Minibinder mutations against ribosomal protein uS17

The target was small ribosomal subunit protein uS17 from Ureaplasma parvum serovar 3.

Target sequence: MERSRRKVLEGLVVSDKMQKTVVVSVETKSKHPIYRKLVISHKKYHAHNDNDDAKVGDLVEITETRPLSATKNWRVSKILERAR

Starting binder: SELKRRIKRLHRMLAEAIRYADGSYASRVRIRRIVRRAYRLIRRDGGVSREVLELADMLLDAGNRLVSMPAEDTEERHADIIILLHRIVRLLQ

Predicted starting complex, target first:
Amino acid sequence: MERSRRKVLEGLVVSDKMQKTVVVSVETKSKHPIYRKLVISHKKYHAHNDNDDAKVGDLVEITETRPLSATKNWRVSKILERAR
Amino acid sequence: SELKRRIKRLHRMLAEAIRYADGSYASRVRIRRIVRRAYRLIRRDGGVSREVLELADMLLDAGNRLVSMPAEDTEERHADIIILLHRIVRLLQ
């Protein structure tokens, strides 16, 4: 059982140009800017996108998977909010 | 709110523009036009939070830079822009 190893992240789809794969931007930390600014810190993940369902602008949940390939360890598990 | 509805529509338009962007001047200008429209709606509303106003300023700057500074990081700039607008949508009532 891998429940304790499976990580779940929330992020915004920023690219859907690849077949069956999306790039999801996950805010990593809301770090205080030095004086008064919001700083957007984010990390990009490549997630498997079954049926090409998630699109740029969608808010999604991605879940860590067993590595089936060297380059893709995440999948879109839920679309939380569609842009359209 | 009416503002939130309008900004959500612009977020959809932005997502489409980014999806089909090809790095050309025309595609960058199309994105900036959407950004500028969102900015004007937010600034004219008068009832938005200080945080929304700060995000709107960052959004406008990012849109202007996309056109004036066509650097190699176009995809990162697109991501920054849609992330900023999405945050605004989430903060609006």
């Amino acid at each position: 059982m891998e429940r304790s190893r499976r990580k779940v992240l929330e992020g915004l789809v920023v690219s859907d140009k690849m077949q069956k794969t999306v790039v999801v931007s996950v805010e990593t930390k809301s770090k205080h800017p030095i004086y008064r600014k919001l700083v957007i810190s984010h990390k990009k993940y490549h997630a498997h996108n079954d049926n090409d369902d998630a699109k740029v602008g969608d808010l999604v949940e991605i879940t860590e998977t067993r590595p089936l390939s060297a380059t893709k360890n995440w999948r879109v598990s839920k679309i939380l909010e569609r842009a359209r | 709110s009416e503002l939130k509805r309008r900004i959500k529509r612009l977020h959809r338009m932005l997502a489409e523009a980014i999806r089909y962007a090809d790095g050309s001047y025309a595609s960058r200008v199309r994105i900036r036009r959407i950004v500028r429209r969102a900015y004007r709606l937010i600034r004219r509303d008068g009832g938005v939070s200080r945080e929304v106003l700060e995000l709107a300023d960052m959004l406008l700057d990012a849109g202007n830079r996309l056109v004036s500074m066509p650097a190699e990081d176009t995809e990162e700039r697109h991501a920054d822009i849609i992330i900023l607008l999405h945050r605004i949508v989430r903060l609006l009532q």

All structures and binding changes here came from a model's predictions for each variant, not from measurements.

The first design carried M58F and I83T. Binder M58, on helix 3, only grazed target L38, while I83, on helix 4, packed against target V14, S25 and H42. Predicted affinity fell sharply from the start. The binder could not be placed reliably, perhaps because the smaller, polar threonine covered target V14 poorly, though M58F may share the blame.

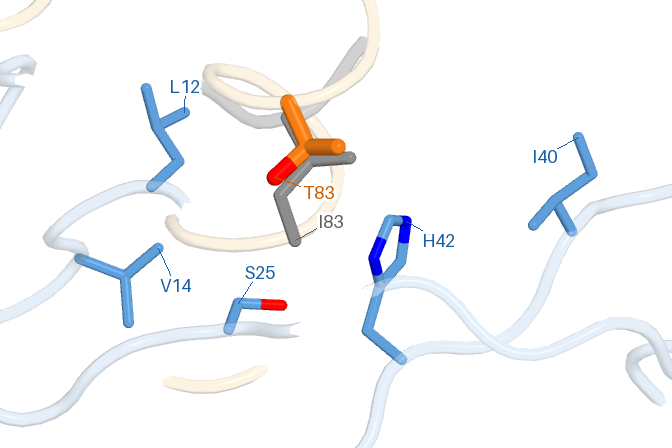
I83T near target L12, V14, S25, I40 and H42, with the old side chain gray, the new one orange and target residues blue. These views use one predicted model apiece and draw its polar contacts as dashes; the description keeps to bonds found in a majority of the models.

Next, R12D and A21E were made in the starting binder. R12, on helix 1, lay against target A83 and R84, and loop residue A21 made a backbone hydrogen bond to target K17. Predicted binding was weaker, and both mutations were dropped. The modelled complex was uncertain, but a short aspartate probably could not match arginine's reach.

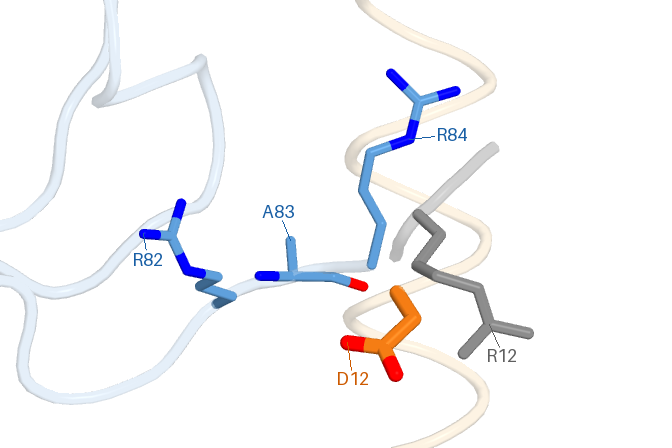
R12D beside target R82, A83 and R84.

H11Y and E76D changed a helix 1 histidine resting on target G57 and a helix 4 glutamate that only brushed target K44. This design was predicted to bind far more tightly than the start and became the best design so far. Y11 hydrogen-bonded to the backbone of target G57 and packed against both G57 and A83. Binder D76 formed a salt bridge with target K44, and binder R19 gained a backbone hydrogen bond to target K17. Tyrosine's longer reach likely suited the accessible backbone at a glycine, and aspartate may have positioned its charge better, but their contributions were not separated.

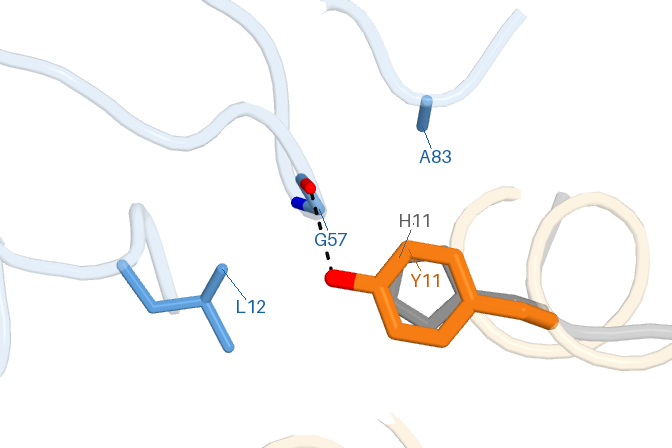
H11Y with target L12, G57 and A83.

On that background, helix 4 received D80M and R87L. D80 had no stable partner at this stage, whereas R87 formed a salt bridge with target E27. Predicted binding was much weaker, and the design was set aside. Neither new residue held a contact, the binder shifted, and its I82 came off target L12. Losing the charge pair may have loosened helix 4.

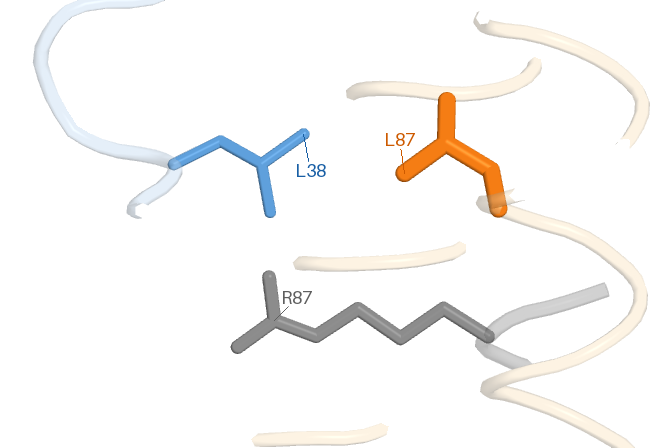
R87L near target L38, with the old binder superimposed on the new placement.

Y11N, I82T and R90K came together. Binder Y11 had engaged target G57 and A83, I82 had rested on target L12, and R90 had skimmed target E10 and L59. Predicted affinity dropped far below that of the best design so far. No dependable arrangement emerged, plausibly because asparagine and threonine offered less packing surface than the residues they replaced.

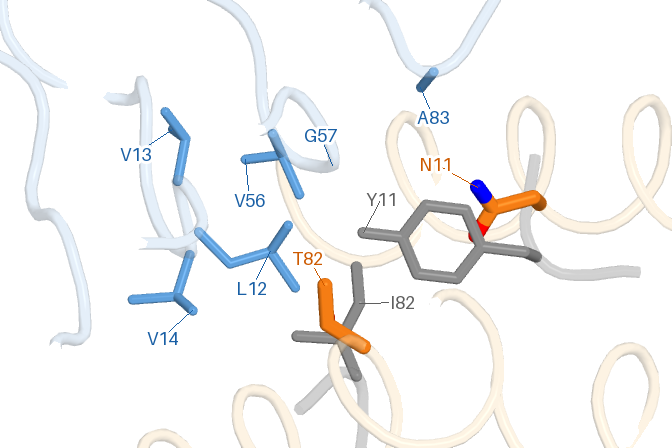
I82T and Y11N among target L12, V13, V14, V56, G57 and A83.

The next design combined R19W and A79I. R19, on helix 1, lay along target D16, K55 and V56, with a salt bridge to D16 and the backbone bond to K17. A79, on helix 4, sat against target V14. The variant was predicted to bind much more weakly and was discarded. Its placement was unclear, but tryptophan cannot form a salt bridge, and isoleucine may have crowded a site suited to alanine.

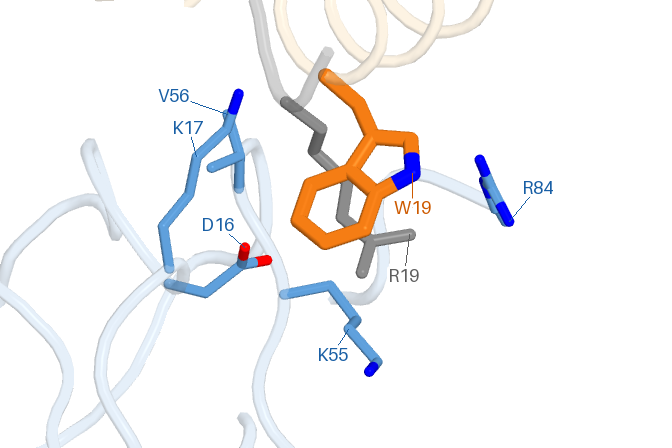
R19W with target D16, K17, K55, V56 and R84.

K8E and I82L altered a helix 1 lysine with no lasting target contact and the isoleucine on target L12. Predicted affinity was essentially unchanged, so the best design so far stood. Binder E8 also stayed clear of the target, while L82 packed against target V14 and G57 instead of L12, apparently an even exchange.

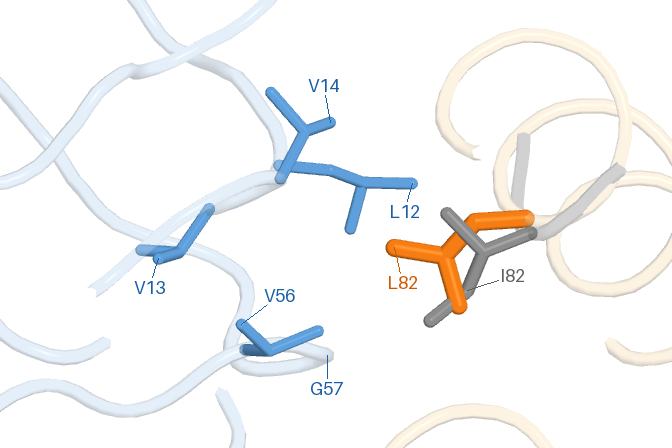
I82L beside target L12, V13, V14, V56 and G57.

E75P and A79E both lay in helix 4, where E75 lightly touched target K17 and K44 and A79 met target V14. Predicted affinity fell steeply, and neither was kept. P75 made no stable contact. E79 still met target V14 and added packing and a salt bridge with target K44, but binder I18 lost target V56. The larger side chain may have pushed helix 1 away, or proline may have disturbed helix 4.

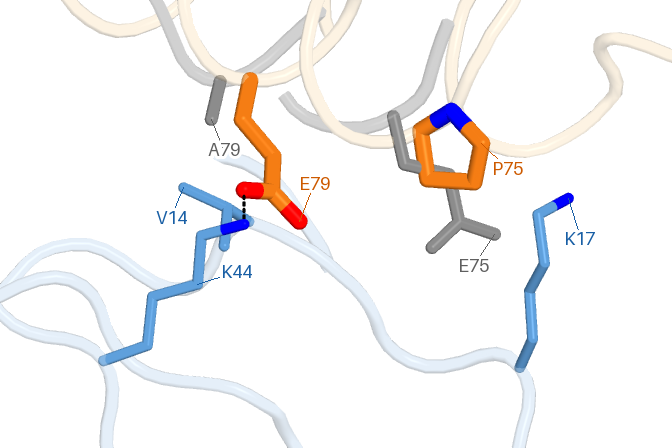
A79E and E75P with target V14, K17 and K44.

R12F and H86V replaced the arginine against target A83 and R84 and a helix 4 histidine against target L12. Predicted binding was far weaker than for the best design so far. The model found no convincing placement, leaving the cause open, though valine may have been too short to reach target L12.

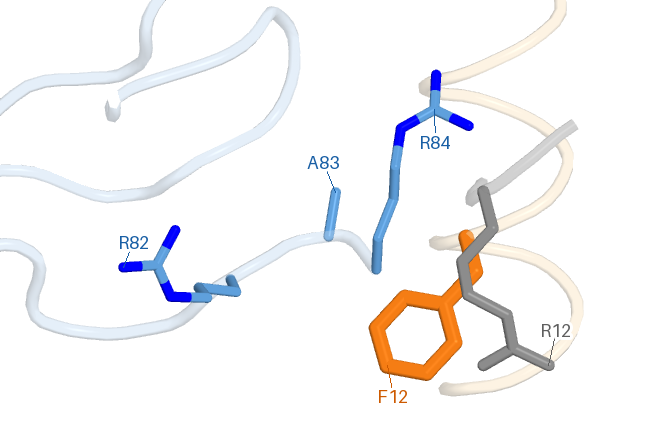
R12F near target R82, A83 and R84.

E75W and I82Y put aromatic rings where the binder had brushed target K17 and K44 and packed against target L12, respectively. A large fall in predicted affinity ruled the pair out. The new contacts could not be read with confidence, but tyrosine may have been too bulky for a site that accepted isoleucine and leucine.

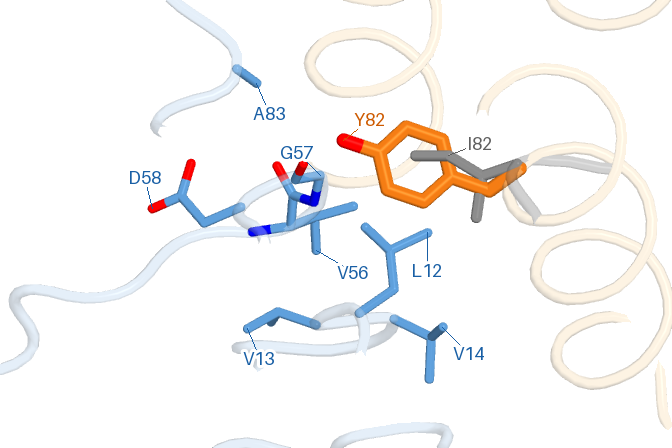
I82Y, superimposed on the earlier design's placement, with target L12, V13, V14, V56, G57, D58 and A83.

Another design changed helix 4 with H78N, D80M and I82L. Of the old residues, only I82 had a consistent contact, with target L12. Predicted affinity rose, making this the best design so far, with all three mutations added to H11Y and E76D. L82 again packed against target V14 and G57, while N78 and M80 had no stable partners. The contacts did not explain the gain, since I82L had made little difference alongside K8E.

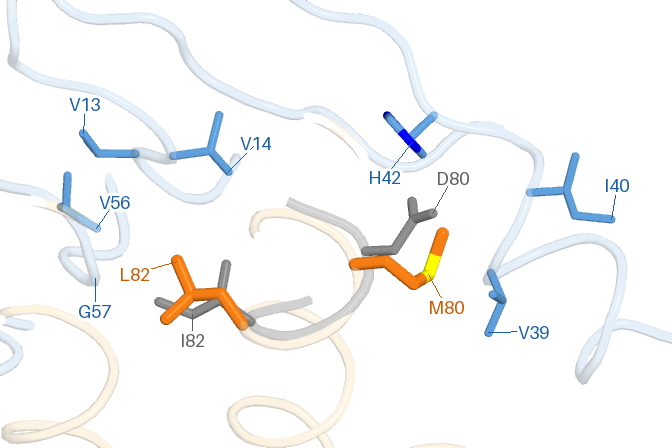
I82L and D80M with target V13, V14, V39, I40, H42, V56 and G57.

A15F, R19S and L55F were then introduced. A15, on helix 1, sat on target V56, R19 held its network around target D16 and K17, and L55, on helix 3, had no regular contact. This design was predicted to bind far more weakly and was dropped. F15 spread over target V56, G57, A83 and R84, and F55 reached target I40, but S19 only grazed the target. Binder Y11 and R12 also lost target A83, and I18 lost target V56. The added aromatic packing probably could not repay the missing salt bridge and the disturbance along helix 1.

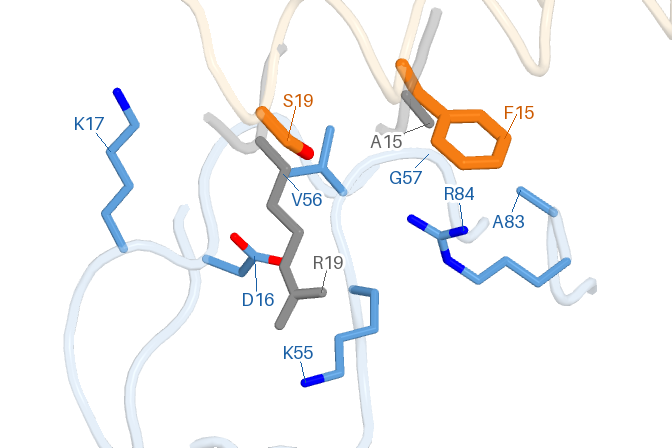
R19S and A15F with target D16, K17, K55, V56, G57, A83 and R84.

A15L and A79I enlarged the alanines facing target V56 and V14. Predicted binding weakened relative to the best design so far. Both new residues kept those partners, and L15 added target G57. However, binder R12 lost target A83, I18 lost target V56, and R19 lost its bond to target K17, suggesting that the extra bulk held the helices off the surface.

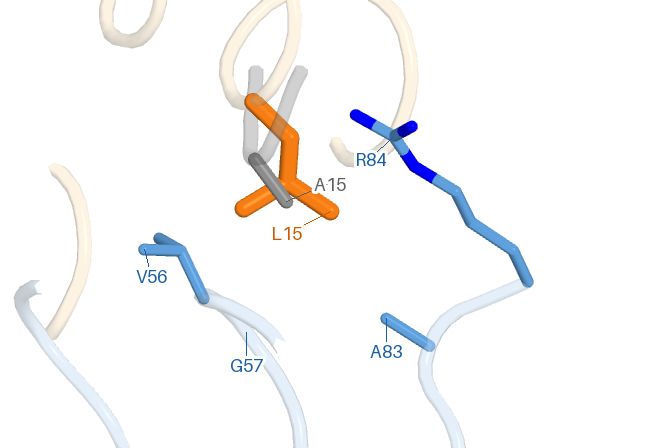
A15L beside target V56, G57, A83 and R84.

A79S and I83A changed the alanine on target V14 and an isoleucine that by now only skimmed target L12 and S25. Predicted affinity fell, and neither was retained. S79 stayed on target V14, and A83 lightly touched target L12 and H42. Binder H86 gained packing with target L59 and a hydrogen bond to target E81, but L82 left target V14 and R19 lost its bond to target K17. Those losses may have outweighed the gains.

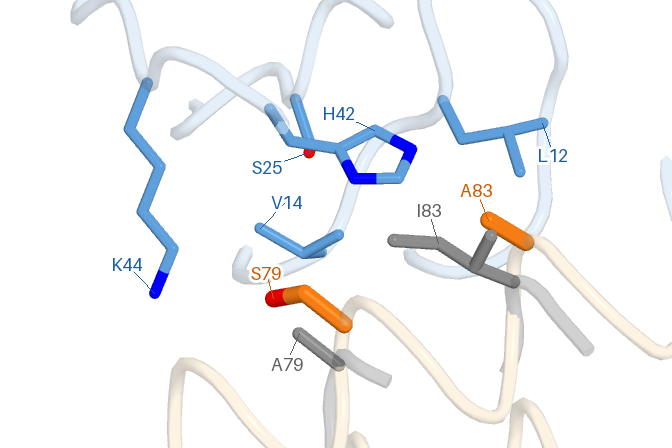
A79S and I83A with target L12, V14, S25, H42 and K44.

R19Y and L55E replaced the arginine paired with target D16 and a leucine with no stable partner. Predicted binding was much weaker, leaving the best design so far in place. Y19 kept only packing against target D16, and E55 found no partner. As with tryptophan and serine at this position, loss of arginine's polar contacts was a likely cause.

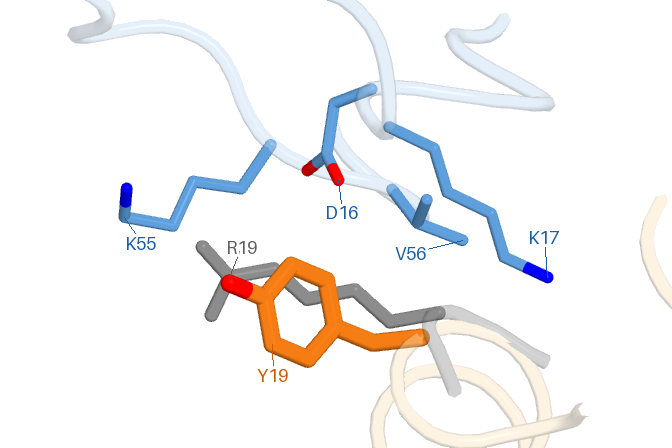
R19Y near target D16, K17, K55 and V56.

E54L, L55V and R87M altered two helix 3 residues without lasting contacts and an arginine that now only brushed target E27 and L38. Predicted affinity stayed about level, and the mutations were not adopted. L54 packed against target Y35, V55 stayed free, M87 grazed target I40, and binder M58 settled on target L38. This edge of the interface seemed to contribute little.

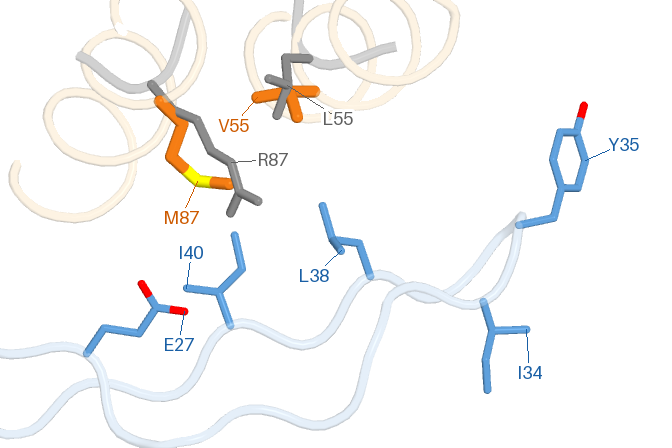
R87M and L55V with target E27, I34, Y35, L38 and I40.

The best design overall carried H11Y, E76D, H78N, D80M and I82L. It had a confidently modelled interface and was predicted to bind far more tightly than the start.

Final binder: SELKRRIKRLYRMLAEAIRYADGSYASRVRIRRIVRRAYRLIRRDGGVSREVLELADMLLDAGNRLVSMPAEDTEDRNAMILILLHRIVRLLQ

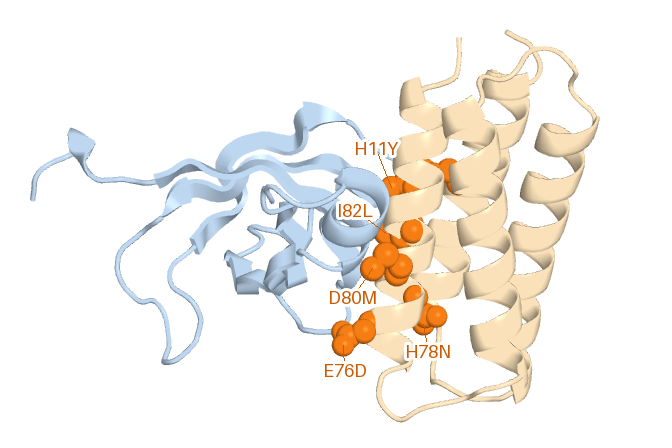
The final complex, with the target pale blue, the binder pale orange and side chains that differ from the start as orange spheres.

The predictions favored a close fit of binder helices 1 and 4 over target L12, V14, V56 and G57, although no mutation was tested alone. On helix 1, that meant tyrosine at 11 for the target G57 backbone, a long arginine at 12 against target A83 and R84, hydrophobic I18 on target V56, and arginine at 19 for target D16 and K17. On helix 4, it meant aspartate at 76 for target K44, leucine or isoleucine at 82, and histidine at 86 on target L12. Binder E16 and R90 added salt bridges to target R84 and E10, respectively. The predictions also favored keeping alanine at 15 and 79, and avoiding replacements for R19, polar or aromatic residues at 82, and bulk that gained local contacts at the expense of those along helix 1.